# Reshaping a helical minibinder against an Rrf2 family regulator

The surface that the binder covered on its target, an Rrf2 family transcriptional regulator, was a largely hydrophobic stretch of helices near the C-terminus, bordered by loops and the start of the chain. The 68-residue, three-helix binder lay against it with helices 1 and 2. All structures and binding effects described here came from a model, so none should be taken as an experimental result.

Target sequence: MLSNSSKYAIKAVLFLALNSKDNKKIMVKDISEPINVPQAYIAKLLQELSKKNIISSSRGPKGGFYLSNANMDNSLMDIINIIDGEKRLQACVLSLEKCNLEKPCPLHELVYPIKTKFIKVLQDRTIKEFSTLIKQGKVFLPF

Starting binder: DEEEERQEAMERMIRLMSEFLRRMEERGDDNEALFMRGFMAFFRFLWDGDPEEMRATIREMERLLREV

Here is the predicted structure of the unmutated complex.
Amino acid sequence: MLSNSSKYAIKAVLFLALNSKDNKKIMVKDISEPINVPQAYIAKLLQELSKKNIISSSRGPKGGFYLSNANMDNSLMDIINIIDGEKRLQACVLSLEKCNLEKPCPLHELVYPIKTKFIKVLQDRTIKEFSTLIKQGKVFLPF
Amino acid sequence: DEEEERQEAMERMIRLMSEFLRRMEERGDDNEALFMRGFMAFFRFLWDGDPEEMRATIREMERLLREV
């Protein structure tokens, strides 16, 4: 399964997408409280994402985070890859103990199309698209 | 016996998601919101969570299938 770190990172980034307008920074306290994630924990994740240019930050004692228009074009997979590494989702699905290449697995035919579709959505959909659907009330926040 | 319960939950969710994808393809319409609700339920299930979250997500997918 995906880590809590990736889950919290996605929750924080979607919060920024919904609440960070016109490159207006949001302080870590104002991110951590609404999403109910400890401030020091989420600050570390957001700093890592900022280093990789997934999100943006402002320097100085009043530091904060925001999403630029370019940041909104990133995918949820970009976040997962930075936080957990590129092979985490493959390991999650492939770690079913009853499935291997030499033994028939009743789930094998079901798992492959699901995995393919799931990965494709995470790669192809942008943060902007997810935030738009949430804002329109068409989907709920994932957390 | 917790490992067996996790395996049963994983198998259940895989079967539910497979049926969801099948029904979405059969609809012939492009209902983005309905598809994304199923995707997000499956996504939540894959995350590290407590047993209550896993059970709640299975129930959500079961409800969603009745809508499709």
């Amino acid at each position: 399964m995906l880590s809590n770190s990736s889950k919290y990172a996605i929750k924080a980034v979607l919060f920024l997408a919904l609440n960070s307008k016109d490159n207006k920074k949001i302080m870590v306290k104002d991110i951590s409280e609404p999403i109910n994630v400890p401030q020091a924990y989420i600050a570390k994740l957001l700093q890592e994402l900022s280093k990789k240019n997934i999100i943006s930050s402002s320097r100085g004692p009043k530091g904060g985070f925001y999403l630029s228009n370019a940041n909104m074009d990133n995918s949820l997979m970009d976040i997962i890859n930075i936080i957990d590494g590129e092979k985490r989702l493959q390991a999650c699905v492939l770690s079913l103990e009853k499935c291997n290449l030499e033994k028939p697995c009743p789930l094998h035919e079901l798992v492959y199309p699901i995995k393919t579709k799931f990965i494709k959505v995470l790669q192809d959909r942008t943060i902007k698209e997810f935030s738009t659907l949430i804002k329109q009330g068409k989907v709920f926040l994932p957390f | 016996d917790e490992e067996e319960e996790r395996q049963e939950a994983m198998e259940r969710m895989i079967r539910l998601m497979s049926e969801f994808l099948r029904r979405m393809e059969e609809r012939g319409d492009d209902n983005e919101a309905l598809f994304m609700r199923g995707f997000m339920a499956f996504f939540r299930f894959l995350w590290d969570g407590d047993p209550e979250e896993m059970r709640a997500t299975i129930r959500e997918m079961e409800r969603l299938l009745r809508e499709v």

Each round made several substitutions in the parent sequence, the best binder up to that point, and was judged against it.

## The contact face of helices 1 and 2

Round 1 changed leucine 21 to isoleucine, phenylalanine 35 to histidine, arginine 37 to aspartate and phenylalanine 43 to valine. The variant was predicted to bind worse. In helix 2, Phe43 had packed against the target's Leu2, Ile10, Phe118 and Leu122, whereas valine only grazed Phe118. His35 also gave up most of the old ring's contact with target Lys117 and Val121. Ile21 kept its partners and Asp37 stayed peripheral, so lost hydrophobic packing was the likely cost.

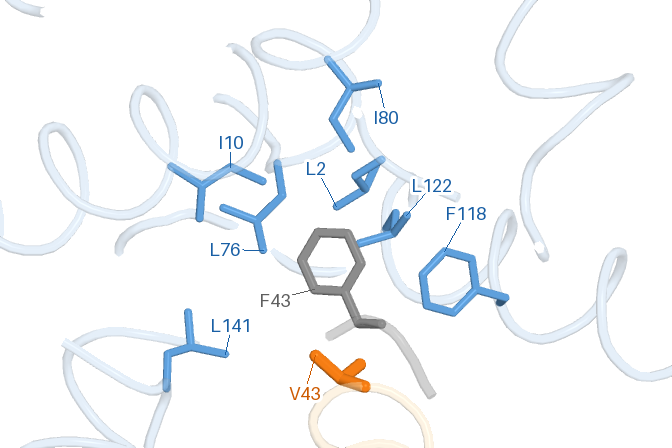
Phenylalanine 43 to valine near target Leu2, Ile10, Phe118 and Leu122, with the old side chain gray, the new one orange and target residues blue. Here and below, any dashes link polar atoms that lie close in one sampled model; the description keeps to bonds found in a majority of the models.

Round 2 combined methionine 10 to alanine, leucine 21 to isoleucine, arginine 37 to tryptophan and methionine 54 to proline. Predicted binding was far worse, and the model could not place the binder reliably. Alanine shortened a side chain that had rested on target Leu96. Position 54 had no lasting target contact, but proline lacks a backbone hydrogen-bond donor and may have disrupted helix 3.

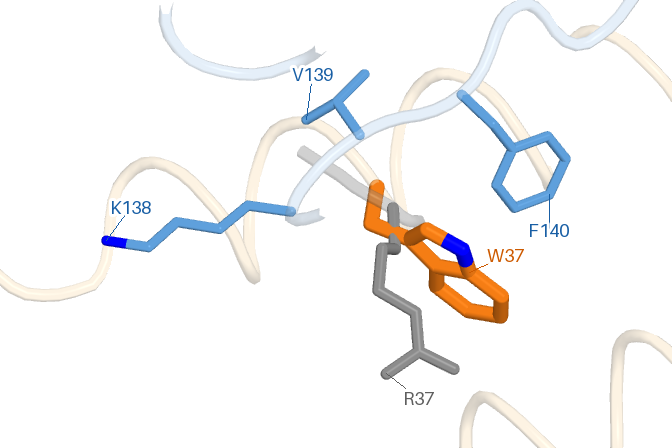
Arginine 37 to tryptophan beside target Lys138, Val139 and Phe140.

With glutamate 11 to aspartate, arginine 15 to glutamate and phenylalanine 43 to glutamine, round 3 was predicted to bind far worse. No dependable complex emerged. The helix 1 substitutions lay near target Leu107, while glutamine brought an amide to a hydrophobic site with few evident hydrogen-bond partners, a plausible liability.

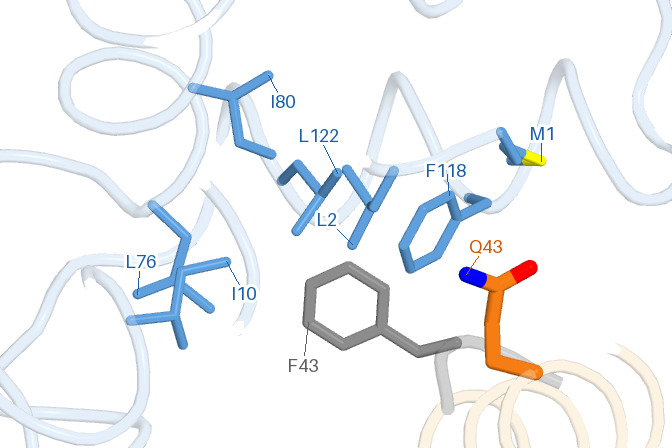
Phenylalanine 43 to glutamine near target Leu2, Ile10, Phe118 and Leu122.

Round 4 tried glutamate 11 to methionine, phenylalanine 35 to leucine and leucine 46 to tryptophan, and the model expected far worse binding. The binder shifted on the target. Met11 still met target Leu107, but Leu35 lost steady contact. Leu46 had sat against target Phe118, whereas tryptophan only brushed Leu96, suggesting that its large ring did not fit the original site.

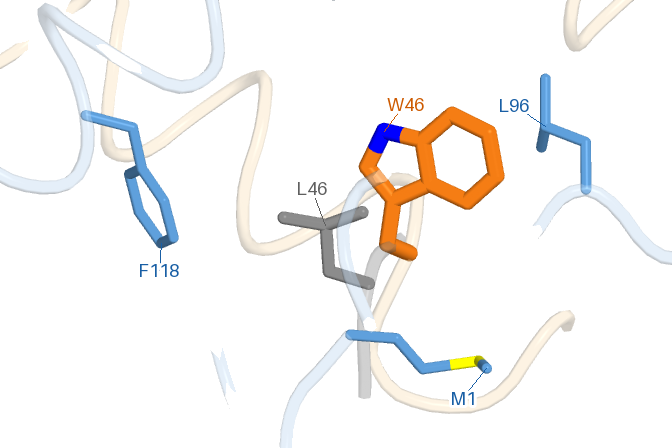
Leucine 46 to tryptophan with target Met1, Leu96 and Phe118.

In round 5, methionine 36 to leucine, arginine 37 to isoleucine and phenylalanine 39 to tyrosine gave far worse predicted binding. The binder's placement became uncertain. Phe39 had nestled among target Phe118, Val121, Leu122 and Phe130, where an added hydroxyl might have been hard to bury. Branched leucine may also have fitted less well than Met36 against target Phe130 and Leu133.

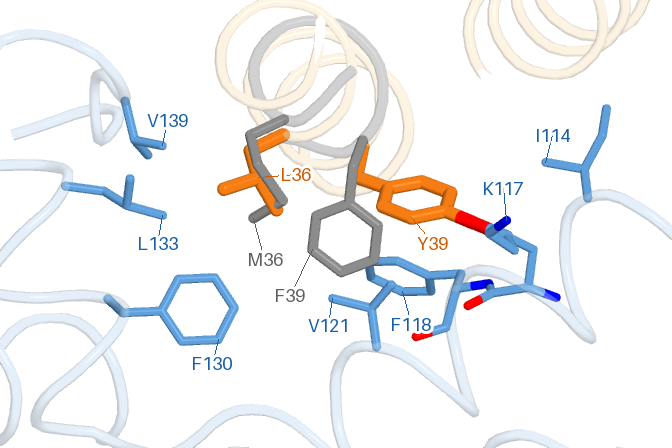
Phenylalanine 39 to tyrosine and methionine 36 to leucine near target Phe118, Val121, Phe130 and Leu133.

Round 6 brought glutamate 32 to leucine, arginine 37 to glutamate, phenylalanine 43 to leucine and glutamate 53 to tryptophan. This design was predicted to bind far worse, without a trustworthy binding position. Leucine could not preserve Glu32's salt bridge to target Arg125, and position 43 lost its ring, while position 53 had lain away from the interface. No single substitution could be blamed.

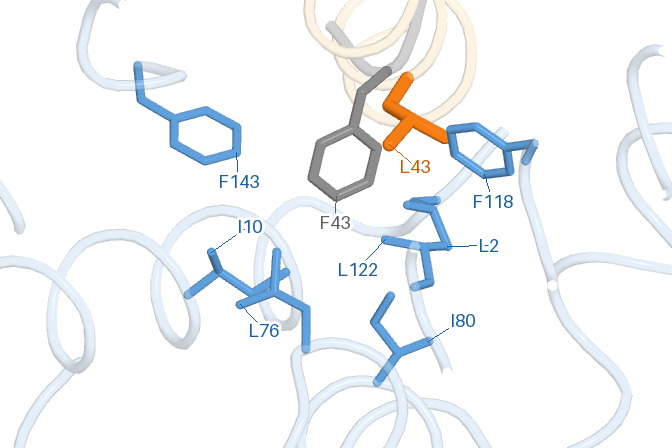
Phenylalanine 43 to leucine, overlaid on the parent's pose, near target Leu2, Ile10, Phe118 and Leu122.

## Helix 2 and the ends of the target chain

Round 7 changed aspartate 1 to asparagine, alanine 33 to glutamate, arginine 37 to methionine and phenylalanine 39 to methionine. It was predicted to bind better and became the parent sequence. Ala33 and Arg37 had only skimmed target Lys138. Now Glu33 formed a salt bridge with it and Met37 packed against it, plausibly suiting both the lysine's charged tip and its hydrocarbon stem. Flexible Met39 kept target Phe118 and Val121, exchanging Leu122 and Phe130 for Lys117. Asn1 stayed clear of the target.

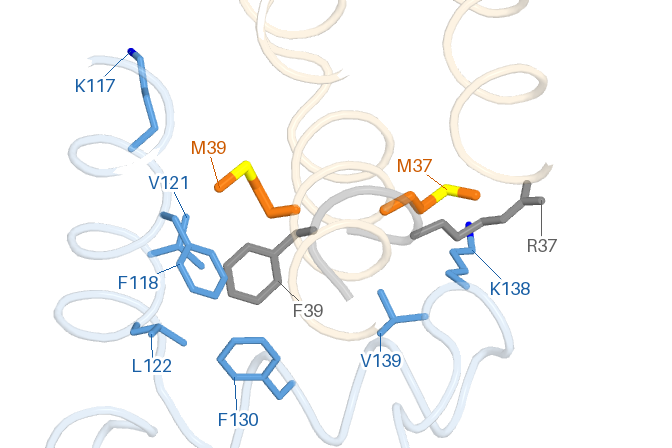
Phenylalanine 39 to methionine and arginine 37 to methionine with target Lys117, Phe118, Val121 and Lys138.

Glutamate 33 to aspartate, phenylalanine 43 to leucine and tryptophan 47 to leucine made up round 8. Predicted binding was far better, and all three were carried forward. Asp33 kept the salt bridge, and Leu43 retained only target Phe118. Trp47 had touched target Leu2, Lys7, Ile10 and Phe143 and hydrogen-bonded to Lys7 through backbone; Leu47 lay against Lys7, Ile10 and Lys11. The binder's Met40 also reached target Ile134.

The contacts alone did not explain so large a gain, though smaller side chains may have let helix 2 settle more comfortably. Leu43 had also appeared in round 6, so its value evidently could not be read apart from its companions.

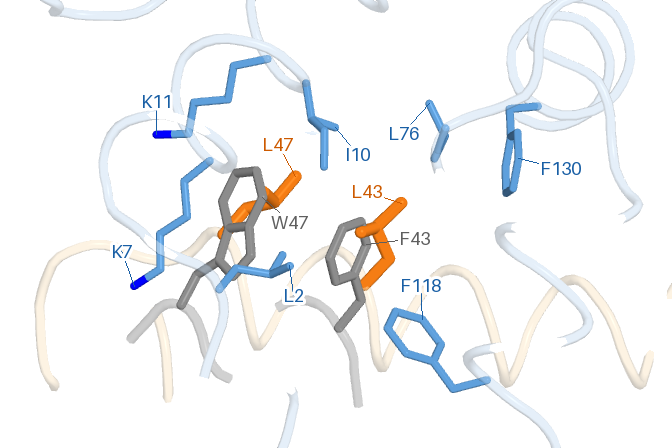
Tryptophan 47 to leucine and phenylalanine 43 to leucine near target Lys7, Ile10, Lys11 and Phe118.

For round 9, aspartate 33 to tyrosine, methionine 36 to phenylalanine and leucine 46 to arginine, the prediction was far worse binding. The binder moved, and Tyr33 touched target Lys138 without a salt bridge. Phe36 added target Val139 to its partners, but Arg46 left Phe118 to hydrogen-bond with target Tyr8. The new contacts apparently did not repay the lost packing and charge pairing.

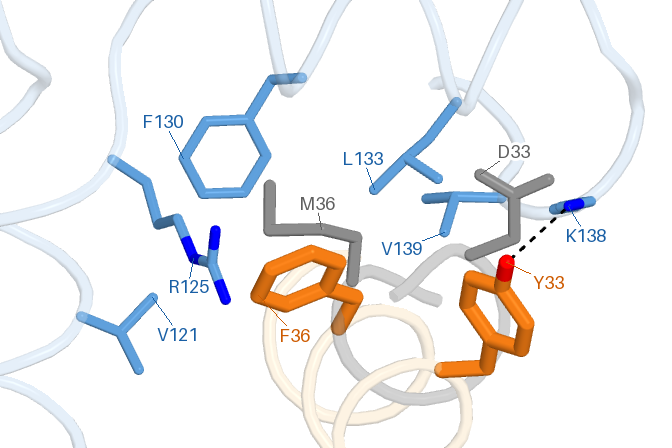
Methionine 36 to phenylalanine and aspartate 33 to tyrosine, with the old binder overlaid on the new pose, near target Arg125, Phe130, Leu133 and Lys138.

Round 10 changed methionine 10 to glutamine, methionine 40 to glutamine, leucine 43 to valine and leucine 47 to glutamine. The result was predicted to bind far worse and found no convincing position. Met40 had covered target Phe130, Ile134 and Val139, and Leu43 had met Phe118. Making the contact face more polar while trimming position 43 probably removed too much hydrophobic surface.

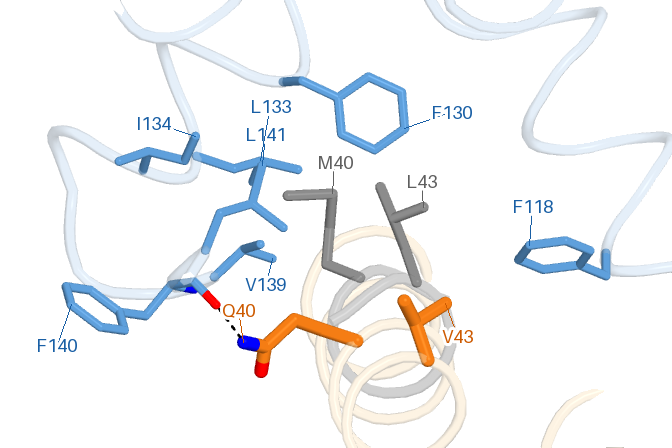
Methionine 40 to glutamine and leucine 43 to valine near target Phe118, Phe130, Ile134 and Val139.

Round 11 paired aspartate 33 to glutamate with methionine 40 to tyrosine and alanine 41 to asparagine. The model predicted better binding, making this the parent sequence. Tyr40 kept methionine's partners, added target Phe140 and hydrogen-bonded to that residue's backbone. Tyrosine seemed suited to a site offering both hydrophobic surface and exposed backbone. Credit could not be divided, however, since Glu33 also regained packing on target Lys138 and Asn41 lightly touched Val139.

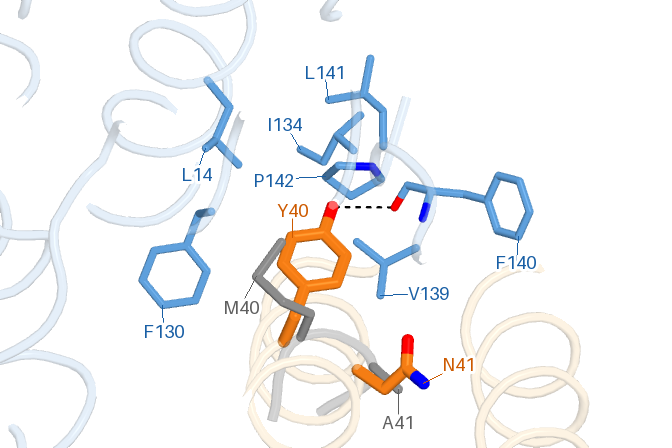
Methionine 40 to tyrosine and alanine 41 to asparagine beside target Phe130, Ile134, Val139 and Phe140.

## The rim and the hydrophobic center

Round 12 introduced glutamine 7 to arginine, methionine 54 to glutamine, glutamate 60 to aspartate and leucine 65 to isoleucine. Predicted binding was about the same, so the parent sequence stayed. Arg7 lost a faint contact with target Leu96 and Glu97, and Asp60 drew back from Phe140. Positions 54 and 65 remained off the interface, consistent with a tolerant periphery.

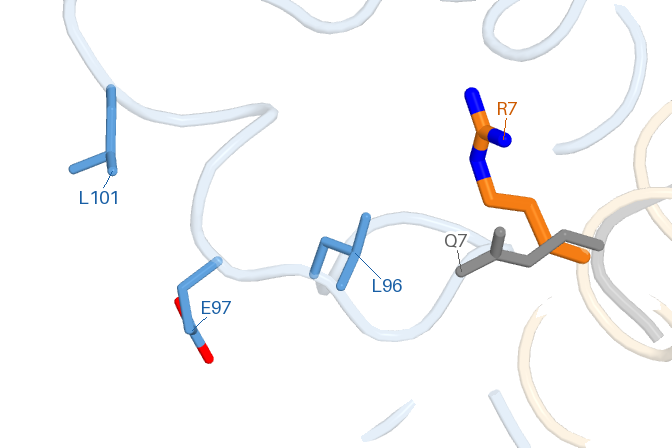
Glutamine 7 to arginine near target Leu96, Glu97 and Leu101.

Round 13, with glutamate 11 to tryptophan, isoleucine 14 to arginine and tyrosine 40 to tryptophan, was predicted to bind worse. Trp11 still met target Leu107, and Trp40 kept the backbone hydrogen bond while reaching target Leu14 and Pro142. In helix 1, Ile14 had packed among target Leu94, Leu107, Leu110, Val111 and Ile114. Arginine hydrogen-bonded to Leu94's backbone but kept only Leu94 and Val111, making a charge in this hydrophobic patch the likeliest cost.

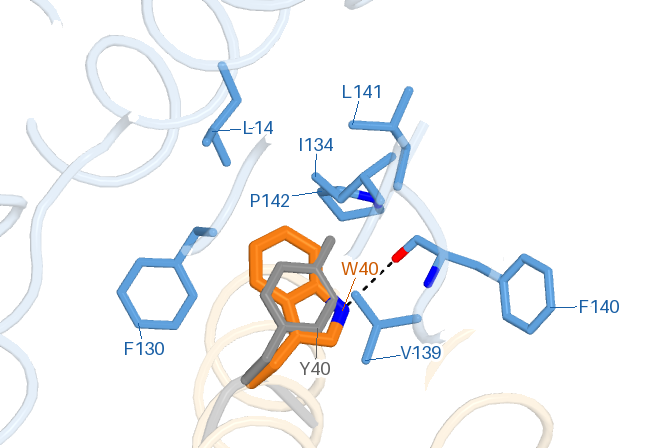
Tyrosine 40 to tryptophan among target Leu14, Phe130, Ile134, Val139, Phe140 and Pro142.

In round 14, tyrosine 40 to threonine, phenylalanine 42 to isoleucine and leucine 47 to glutamine left predicted binding far worse. Thr40 lost target Ile134, Phe140 and the hydrogen bond. Ile42 kept target Phe118 but lost Ile114, and Gln47 held only Lys7, with a backbone hydrogen bond. Packing thinned at every substituted site, which probably explained the decline.

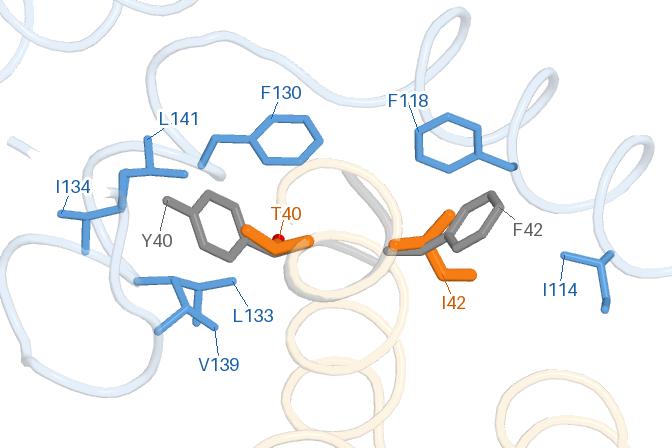
Tyrosine 40 to threonine and phenylalanine 42 to isoleucine near target Ile114, Phe118, Phe130 and Val139.

Round 15 changed methionine 17 to lysine, methionine 36 to lysine and leucine 46 to alanine. Binding was predicted to be far worse, with no well-defined complex. Met17 had rested on target Ile114, and Met36 on Arg125 and Phe130, so lysines brought positive charge to hydrophobic or already positive surroundings. Alanine was probably too short to replace Leu46 against target Phe118.

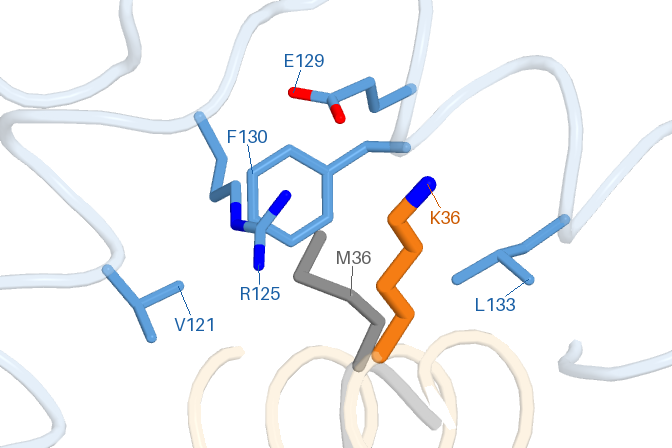
Methionine 36 to lysine, overlaid on the parent's pose, near target Val121, Arg125, Phe130 and Leu133.

Leucine 21 to isoleucine, phenylalanine 35 to tryptophan and glutamate 60 to lysine, in round 16, left predicted binding essentially unchanged and were not kept. Ile21 preserved contact with target Ile114 and Lys117, Trp35 traded target Val121 for Lys117, and Lys60 still lay against Phe140. Each side chain apparently remained large enough to cover nearby surface.

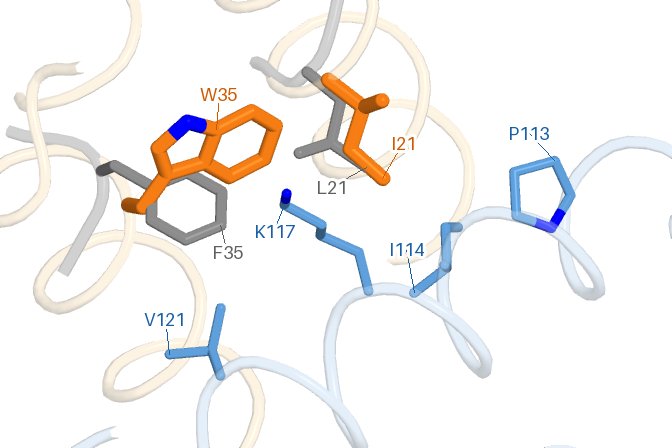
Leucine 21 to isoleucine and phenylalanine 35 to tryptophan beside target Ile114, Lys117 and Val121.

Round 17 tested arginine 6 to histidine, glutamate 32 to aspartate and glutamate 33 to alanine. The variant was predicted to bind about as well as the parent sequence, which was retained. His6 stayed off the target, and Asp32 kept the salt bridge to target Arg125. Ala33 lost target Lys138 entirely, suggesting that this salt bridge was dispensable here or offset by added packing along helix 2.

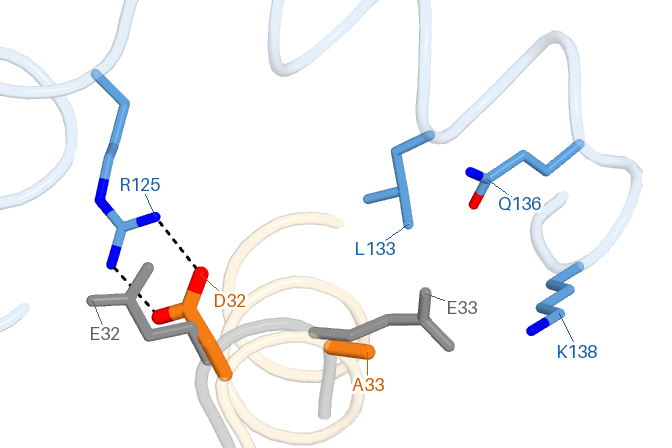
Glutamate 33 to alanine and glutamate 32 to aspartate near target Arg125 and Lys138.

Round 18 changed arginine 15 to histidine, methionine 37 to aspartate and leucine 47 to arginine. The model predicted far worse binding and could not settle on a complex. Arg15 had leaned on target Leu107, and Met37 on Lys138 and Val139. Arginine at position 47 faced target Lys7 and Lys11, so charge repulsion may have compounded lost packing.

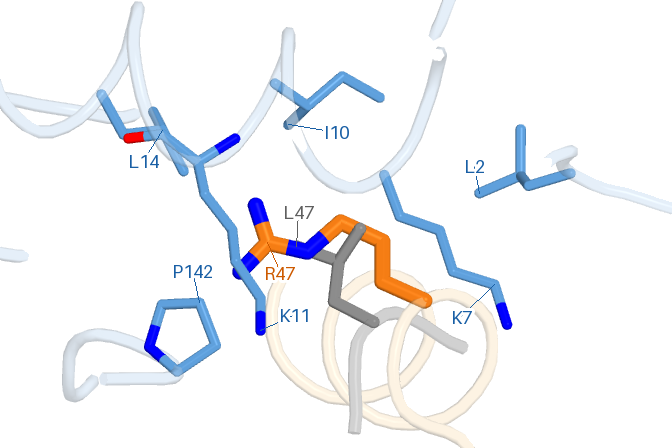
Leucine 47 to arginine, overlaid on the parent's pose, near target Lys7, Ile10, Lys11 and Pro142.

## The interface as a whole

The best design came from round 11 and was predicted to bind far better than the start, with a confidently modelled interface. It carried Asn1, Glu33, Met37, Met39, Tyr40, Asn41, Leu43 and Leu47.

Final binder: NEEEERQEAMERMIRLMSEFLRRMEERGDDNEELFMMGMYNFLRFLLDGDPEEMRATIREMERLLREV

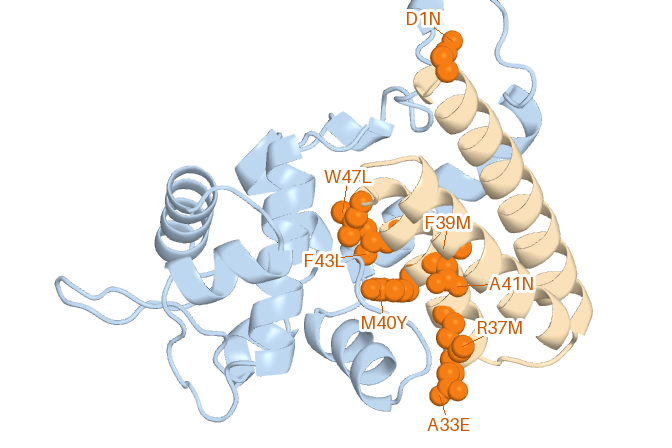
The final complex, with the target pale blue, the binder pale orange and side chains that differ from the start as orange spheres.

Although no substitution was tested alone, the predictions favored a continuous, closely fitted hydrophobic face. On helix 1, that meant Ile14 in the patch around target Leu107 and Val111, with Met17 and an aliphatic residue at 21 over target Ile114. On helix 2, it meant Met39, Phe42, Leu43 and Leu46 around target Phe118, Met36 against Phe130, and Leu47 beside Ile10.

Toward the target's C-terminus, the predictions favored Tyr40 for packing and a backbone hydrogen bond, methionine at 37, an aromatic ring of phenylalanine or tryptophan at 35, and an acid at 32 facing target Arg125. An acid at 33 appeared optional. They argued against charged or amide side chains in the hydrophobic center, very small ones at 40, 43 or 46, tryptophan at 46, positive charge at 47, and proline within a helix.